Fitting a nanobody to a bacterial MmcQ/YjbR family protein

How can one binder cover greasy side chains, pair with charges of both signs and satisfy exposed backbone? This site on a bacterial MmcQ/YjbR family DNA-binding protein posed all three problems across its loops, strands and helices. All structures and binding outcomes here were computed predictions, not laboratory measurements.

Target sequence: MNIEEFRAYCLSFKGVYEKMPFSGVADKYSRDVLCFYVADKWFCFVNIEVFDFCCLKCQPEESGELQAGYIGIKPGWHMNKKYWISIYFNQDVPDIMIKELVGKSYEIVVRSLSKKEREKLTSDDD

Starting nanobody, numbered sequentially along the chain: EVKLVESGGGLVQPGGSLRLSCAASGRTSSILLVGWYRQTPGKQRDLVAGIWRDGVTSYGDSVKGRFTISRDNTKNTVYLQMNSLKPEDTAVYYCAAFVLDEDGTRLILYWGQGTQVTVSS

The predicted pose of the binder on its target:
């Protein structure tokens, strides 16, 4: 899977948009980090220049099993390691599994939204 | 909320040294990254150095080998040690902090007021 395919997949979820919150003000690596948001909350980010790994939210009880089962799954890059994991592309994690974990991260963030935020998300036309 | 106060600027001769301090107060446990930036009149702010919460550091190309960023967690203070200073290093130096919200899904950028560094004979 390449960056264009990954980006298109992340944007396919309802209400998702992208930002680069470190652009112009951070170090060279960090300023190329693209973040995917729903309702002002990010659920996934990736470096679009390097395309080494993505960072995702994960349930704490799943995080340890995933990291133990896959070389390409590490604690979240700079993030709270209890709730975030890093998944390396083109190693031992199949692309379909990466996509499933992106979807799970999106759902975790959507469940954390207020009633008003969720209503805005569901009232938009497809 | 995070408040940043820079200090340690001043006038120094070429080849001299200065140590800048950025003291943070407020929700300091939520700080993800602290950076030093500099700005000359009419220019955009340029990254000088950064330090992540996990201790990883980065430097702008023009200051590598001359400047060192470090942190004292007991004082919630980030330092910039500037050695071998050149006239080109003359600028207003700003401290900035990237702060995560409570659930770690939003970033907020806070700036200090800046401290002047002047390098001239």
């Amino acid at each position: 899977m390449n960056i264009e395919e990954f980006r298109a997949y992340c944007l396919s979820f309802k209400g998702v948009y992208e930002k680069m919150p470190f652009s112009g003000v951070a170090d060279k690596y960090s300023r190329d980090v693209l973040c995917f948001y729903v309702a002002d909350k990010w659920f996934c980010f990736v470096n679009i220049e390097v395309f080494d790994f993505c960072c995702l939210k994960c349930q704490p009880e799943e995080s340890g099993e995933l990291q133990a089962g896959y070389i390409g799954i590490k604690p979240g890059w700079h993030m709270n390691k209890k709730y975030w994991i890093s998944i390396y592309f083109n190693q031992d994690v199949p692309d379909i599994m990466i996509k499933e974990l992106v979807g799970k991260s999106y759902e975790i963030v959507v469940r954390s939204l207020s009633k008003k935020e969720r209503e805005k998300l569901t009232s938009d036309d497809d | 909320e995070v408040k940043l106060v820079e200090s340690g600027g001043g006038l120094v001769q070429p080849g001299g040294s200065l140590r800048l301090s950025c003291a943070a107060s407020g929700r300091t446990s939520s700080i993800l990254l602290v950076g030093w930036y500099r700005q000359t009149p009419g220019k955009q702010r340029d990254l000088v150095a950064g330090i992540w919460r996990d201790g990883v550091t980065s430097y702008g190309d023009s200051v590598k080998g001359r400047f060192t960023i470090s942190r004292d967690n007991t004082k919630n203070t980030v330092y910039l040690q500037m050695n071998s200073l050149k006239p080109e290093d003359t600028a207003v130096y700003y401290c900035a902090a990237f702060v995560l919200d409570e659930d770690g899904t939003r970033l907020i950028l806070y700036w200090g007021q800046g401290t002047q560094v002047t390098v001239s004979s």

In the starting model, the binder's third recognition loop, CDR3, hydrogen-bonded to target W42 and formed salt bridges with target K41 and E117. Binder W52, F98 and L107 gathered around target F22, while CDR1 and CDR2 met target H78. Framework residues also touched the target loop around V25.

1. G104->E in CDR3 raised predicted affinity. Glycine had offered only a backbone hydrogen bond to target W42. Glutamate kept it, lay against target N80 and hydrogen-bonded to that residue's backbone. The gain probably came from having a polar side chain long enough to reach this loop. The variant became the running best.

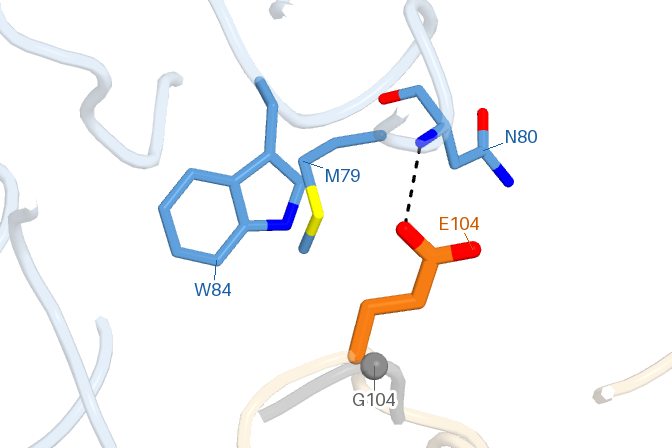
G104->E beside target M79, N80 and W84, with the old side chain in gray, the new one in orange and target residues in blue. In every panel, a dashed line is a polar contact in that particular model; the text counts only contacts that most of the models share.

2. With L33->Y in CDR1, predicted affinity was higher. Leucine had made no lasting contact, whereas tyrosine rested on target V25 and hydrogen-bonded to the backbone of target A26. A ring tipped with a hydroxyl plausibly suited a loop exposing both hydrocarbon and peptide groups. Elsewhere, binder L32 reached target M79, and the backbone of binder E104 bonded to target W84. The replacement was carried forward.

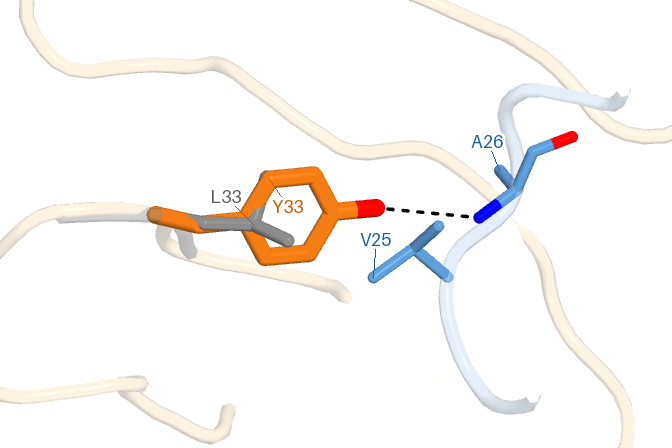
L33->Y with target V25 and A26.

3. L107->I in CDR3 left predicted affinity about the same. Both isomers covered target F22 and W42, although isoleucine no longer reached target P21. The aromatic pair apparently accepted either branching pattern, and the running best kept leucine.

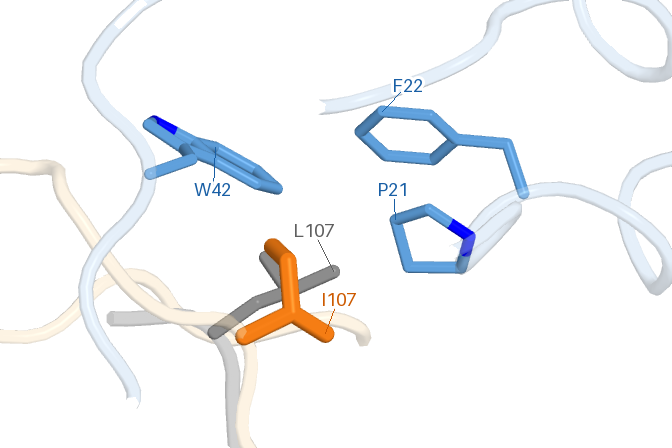
L107->I near target P21, F22 and W42.

4. Predicted affinity was essentially unchanged by I108->T. Neither side chain at this CDR3 position held a contact with the target, which may explain why a polar residue could stand in for a hydrophobic one. The variant was not adopted.

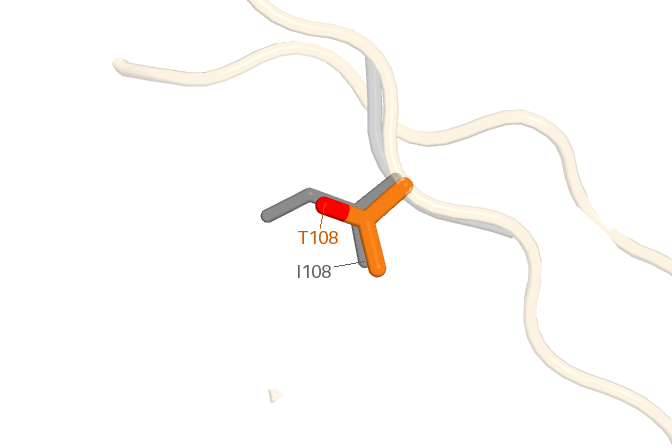
I108->T, with no target residue close enough to be drawn.

5. L32->I/D54->S/S58->A/E104->H was expected to reduce affinity. In CDR1, I32 retained target F22 but lost H78 and M79. In CDR2, S54 gave up the hydrogen bond to target H78, and A58, lacking a hydroxyl, lost the one to the backbone of target D27. Binder H104 still bonded to target W42 and N80 and now lay against M79 and W84. A looser hold around target H78 was a plausible cause, but no replacement was isolated. The running best stood.

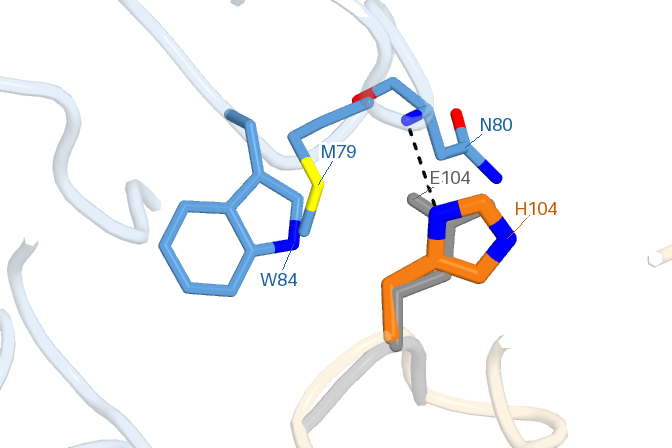
E104->H with target M79, N80 and W84.

6. Predicted affinity rose with V56->S/L109->T. In CDR2, valine had leaned on target H78, which serine only grazed, and CDR3 position 109 had no stable contact before or after. Meanwhile, binder W52 gained contact with target V25 and a hydrogen bond to target D27. The benefit may have come indirectly from a better seating of this tryptophan, since the replaced residues' own contacts did not explain it. Both entered the running best.

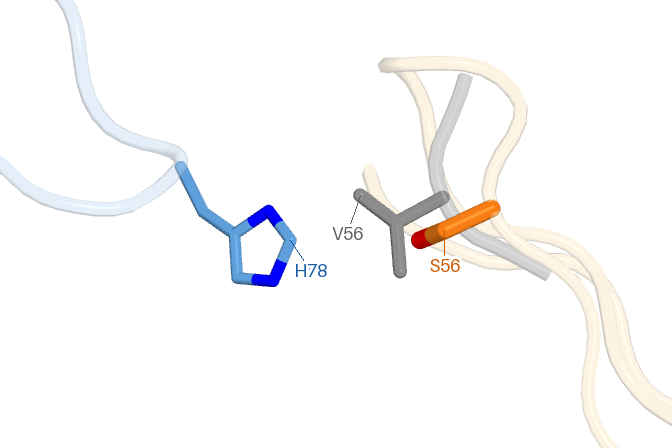
V56->S beside target H78.

7. D54->G/E102->Y/L107->I/I108->T was expected to enhance affinity. Binder D54 had by now only brushed target H78, and glycine made no lasting contact. CDR3 positions 102 and 108 stayed uninvolved, while I107 covered target F22 and W42 as leucine had. These contacts did not account for the gain. The replacements at 107 and 108 had each been neutral in an earlier background, which hinted at, but did not establish, a role for the other two. All four were carried forward.

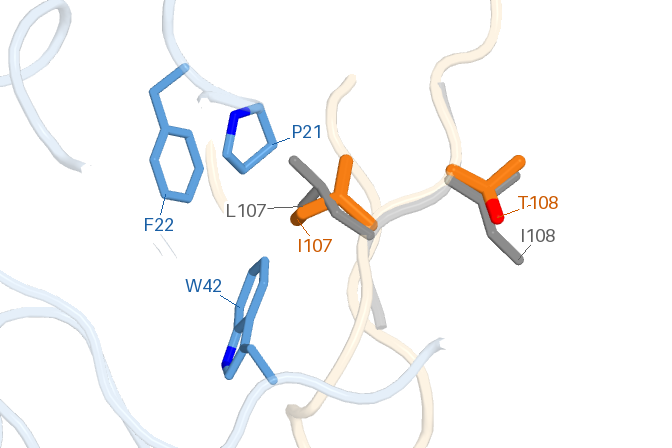
L107->I/I108->T with target P21, F22 and W42.

8. On the reversion Y33->L, predicted affinity fell sharply. Leucine still touched target V25 but could not make tyrosine's hydrogen bond to the backbone of target A26. Binder W52 also lost its hold on target V25 and D27. Hydrophobic contact alone thus seemed insufficient, and tyrosine may have helped to position the target loop against W52. The running best kept Y33.

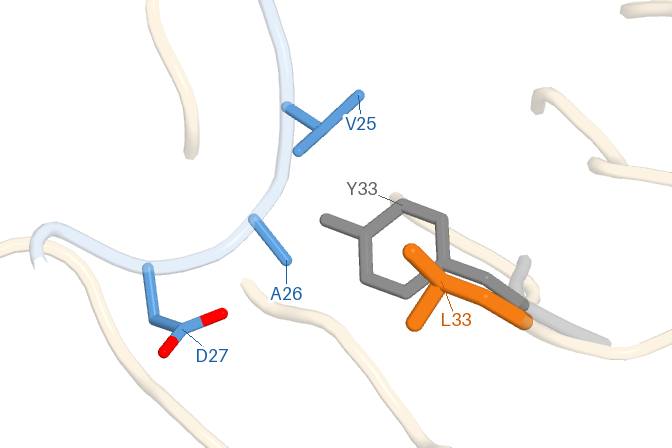
Y33->L near target V25, A26 and D27.

9. Y33->W/R53->W/L100->V/E104->V gave much lower predicted affinity and was set aside. Binder Y33, R53 and E104 had hydrogen-bonded to the target backbone at A26, H78 and N80, respectively, and binder L100 had rested on target W42. The variant could not be placed reliably, so its contacts were unknown. Disturbing backbone partners in all three CDRs at once may have been too costly.

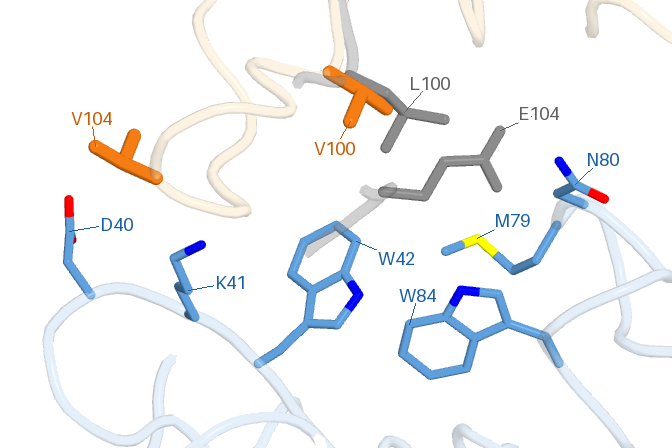
L100->V/E104->V laid onto the earlier design's pose, with target residues including W42, M79 and N80.

10. Y33->N/Y59->R was expected to reduce affinity greatly. Asparagine, though able to hydrogen-bond, kept neither of tyrosine's contacts with target V25 and A26, probably because it was too short. Framework Y37 also let go of target G24. In CDR2, Y59 had only skimmed target A26, and arginine found no regular partner. Given variant 8, position 33 was the likelier cause. Neither replacement was kept.

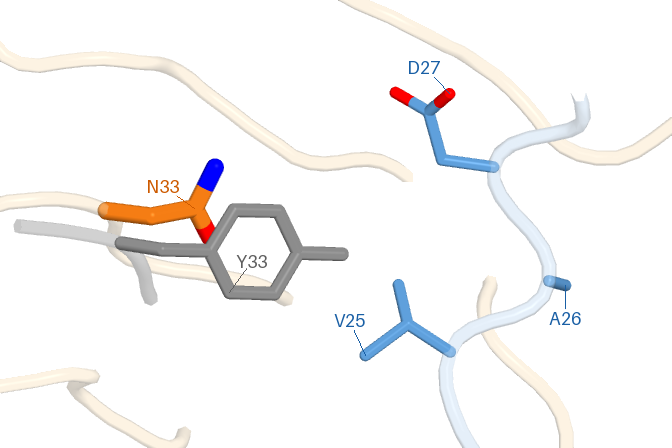
Y33->N with target V25, A26 and D27.

11. Predicted affinity fell steeply with R53->G/S58->R/D103->Y/T105->A. The variant removed the arginine that bonded to target H78, the aspartate that paired with target K41 and the threonine that lay against that lysine. It also put a long side chain where serine had fitted beside target A26 and D27. No dependable arrangement of the complex emerged, so the loss could not be apportioned, and the running best stayed.

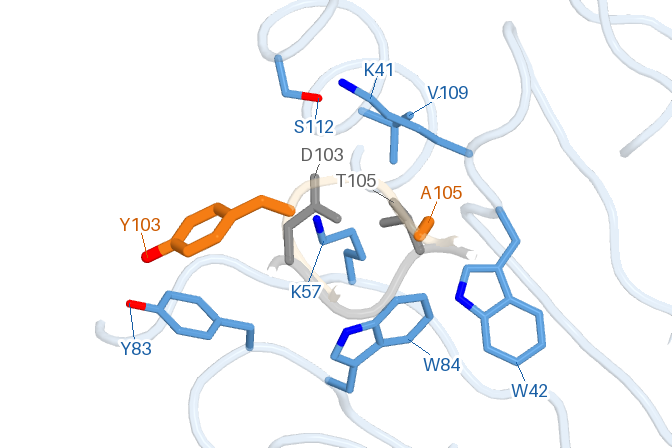
D103->Y/T105->A among target residues including K41, W42 and K57.

12. For W52->S/S58->K/L100->V/T105->E, predicted affinity was far lower. Binder W52 had spanned target F22, V25, S30 and H78 while hydrogen-bonding to D27, a reach that serine could hardly match. Long charged residues also replaced the compact S58 and T105, and valine shortened the side chain that had met target W42. Any of these might have contributed, as the variant's placement was too uncertain to interpret. It was dropped.

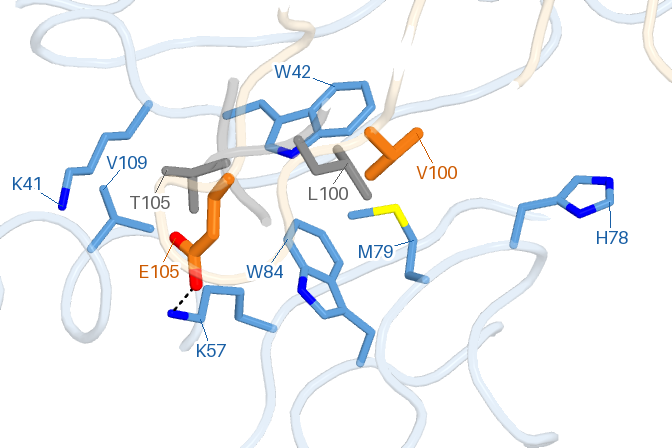
L100->V/T105->E with target residues including K41, W42, K57 and M79.

13. T105->Y alone lowered predicted affinity greatly. Tyrosine preserved the backbone pairing with target W42 and the contact with K41, and extended to target K57, V109 and S112. However, binder D103 lost its salt bridge to target K41, and binder L100 moved from target W42 to M79. The ring seemed to win its extra surface by displacing more valuable interactions along CDR3. Threonine was retained.

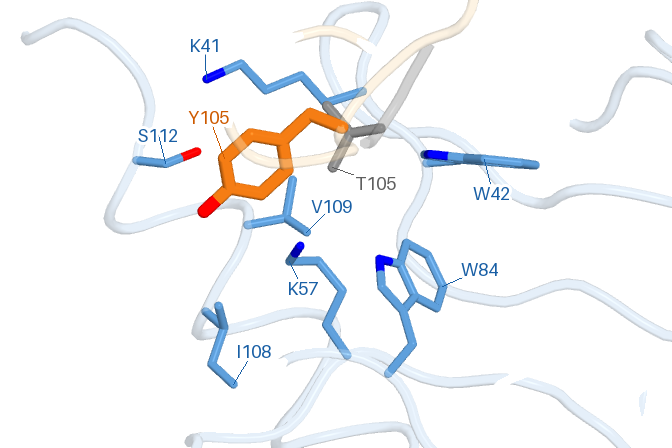
T105->Y with target residues including K41, W42, K57, V109 and S112.

14. L32->Y/T105->Y was expected to reduce affinity severely. Binder L32 had fitted against target F22 and H78, and binder T105 against target K41, but the new rings could not be located with confidence. Because T105->Y had been so costly alone, the result said little about position 32. The running best was unchanged.

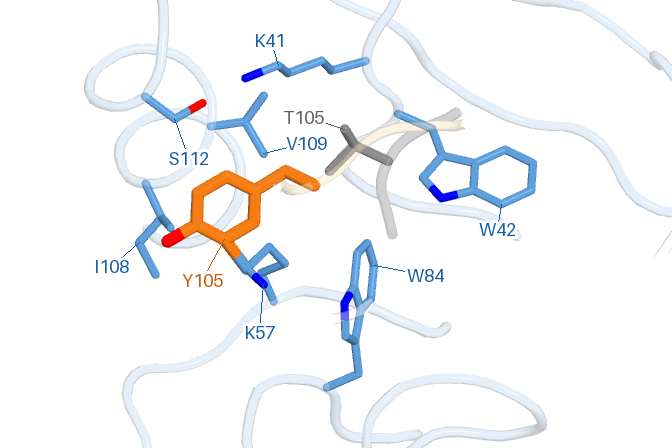
T105->Y in the double variant, near target residues including K41, W42 and K57.

15. With R53->K in CDR2, predicted affinity fell. Arginine had hydrogen-bonded to the backbone of target H78, whereas lysine made no persistent contact. Both are positive, so the reach and bonding geometry of the guanidinium group probably mattered beyond its charge. Arginine stayed.

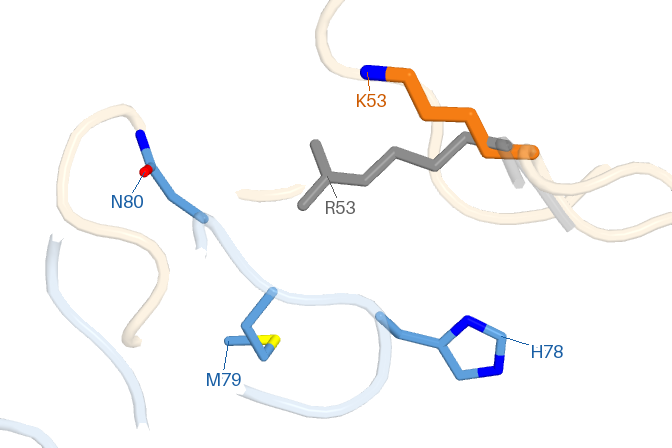
R53->K beside target H78, M79 and N80.

16. Predicted affinity was much lower after L32->N/S58->T/D103->K/R106->E. In CDR3, D103 and R106 had formed salt bridges with target K41 and D40, and reversing both would have brought like charges together in the old arrangement. The variant also made position 32 polar beside target F22 and added a methyl group near target A26 and D27. Repulsion was a reasonable suspect, but no trustworthy structure was obtained to support it. The variant was not kept.

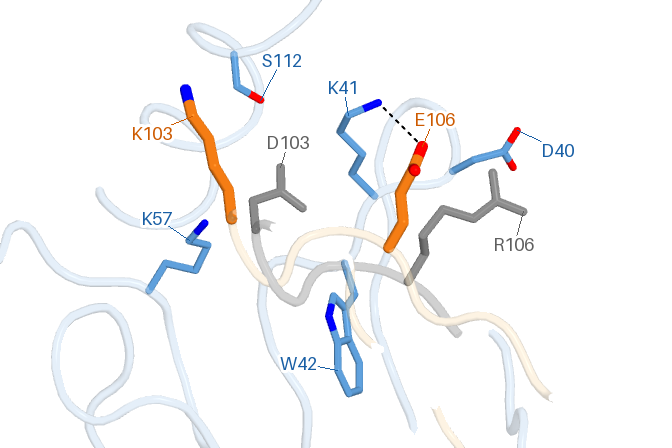
D103->K/R106->E with target residues including D40, K41 and K57.

The best design overall was variant 7, with predicted affinity far higher than at the start and a confidently modelled interface. It carried L33->Y/D54->G/V56->S/E102->Y/G104->E/L107->I/I108->T/L109->T.

Final sequence: EVKLVESGGGLVQPGGSLRLSCAASGRTSSILYVGWYRQTPGKQRDLVAGIWRGGSTSYGDSVKGRFTISRDNTKNTVYLQMNSLKPEDTAVYYCAAFVLDYDETRITTYWGQGTQVTVSS

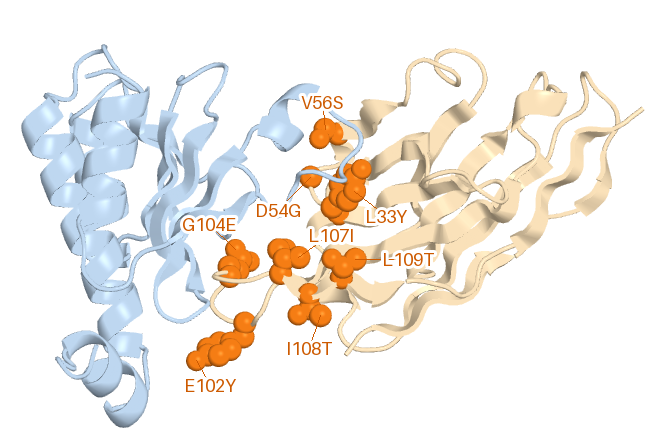
The whole final complex, with the target in pale blue, the binder in pale orange and side chains that differ from the start as orange spheres.

The predictions favored binder side chains that hydrogen-bonded to the target's loop backbone: Y33 to target A26, R53 to target H78 and E104 to target N80, each supported by a single replacement. Around these, the best model covered target F22, V25 and W42 with the binder's aromatic W52 and F98 and aliphatic L32, L100 and I107, although leucine served about as well at 107. It also kept a small serine at 58, an acid at 103 facing target K41 and a base at 106 facing target D40, though these three were changed only in combinations. At 105, the predictions preferred compact threonine, its backbone paired with target W42. They disfavored giving up tyrosine at 33, substituting lysine at 53, crowding 105 with a ring, and combinations that shrank W52 or reversed the CDR3 charges.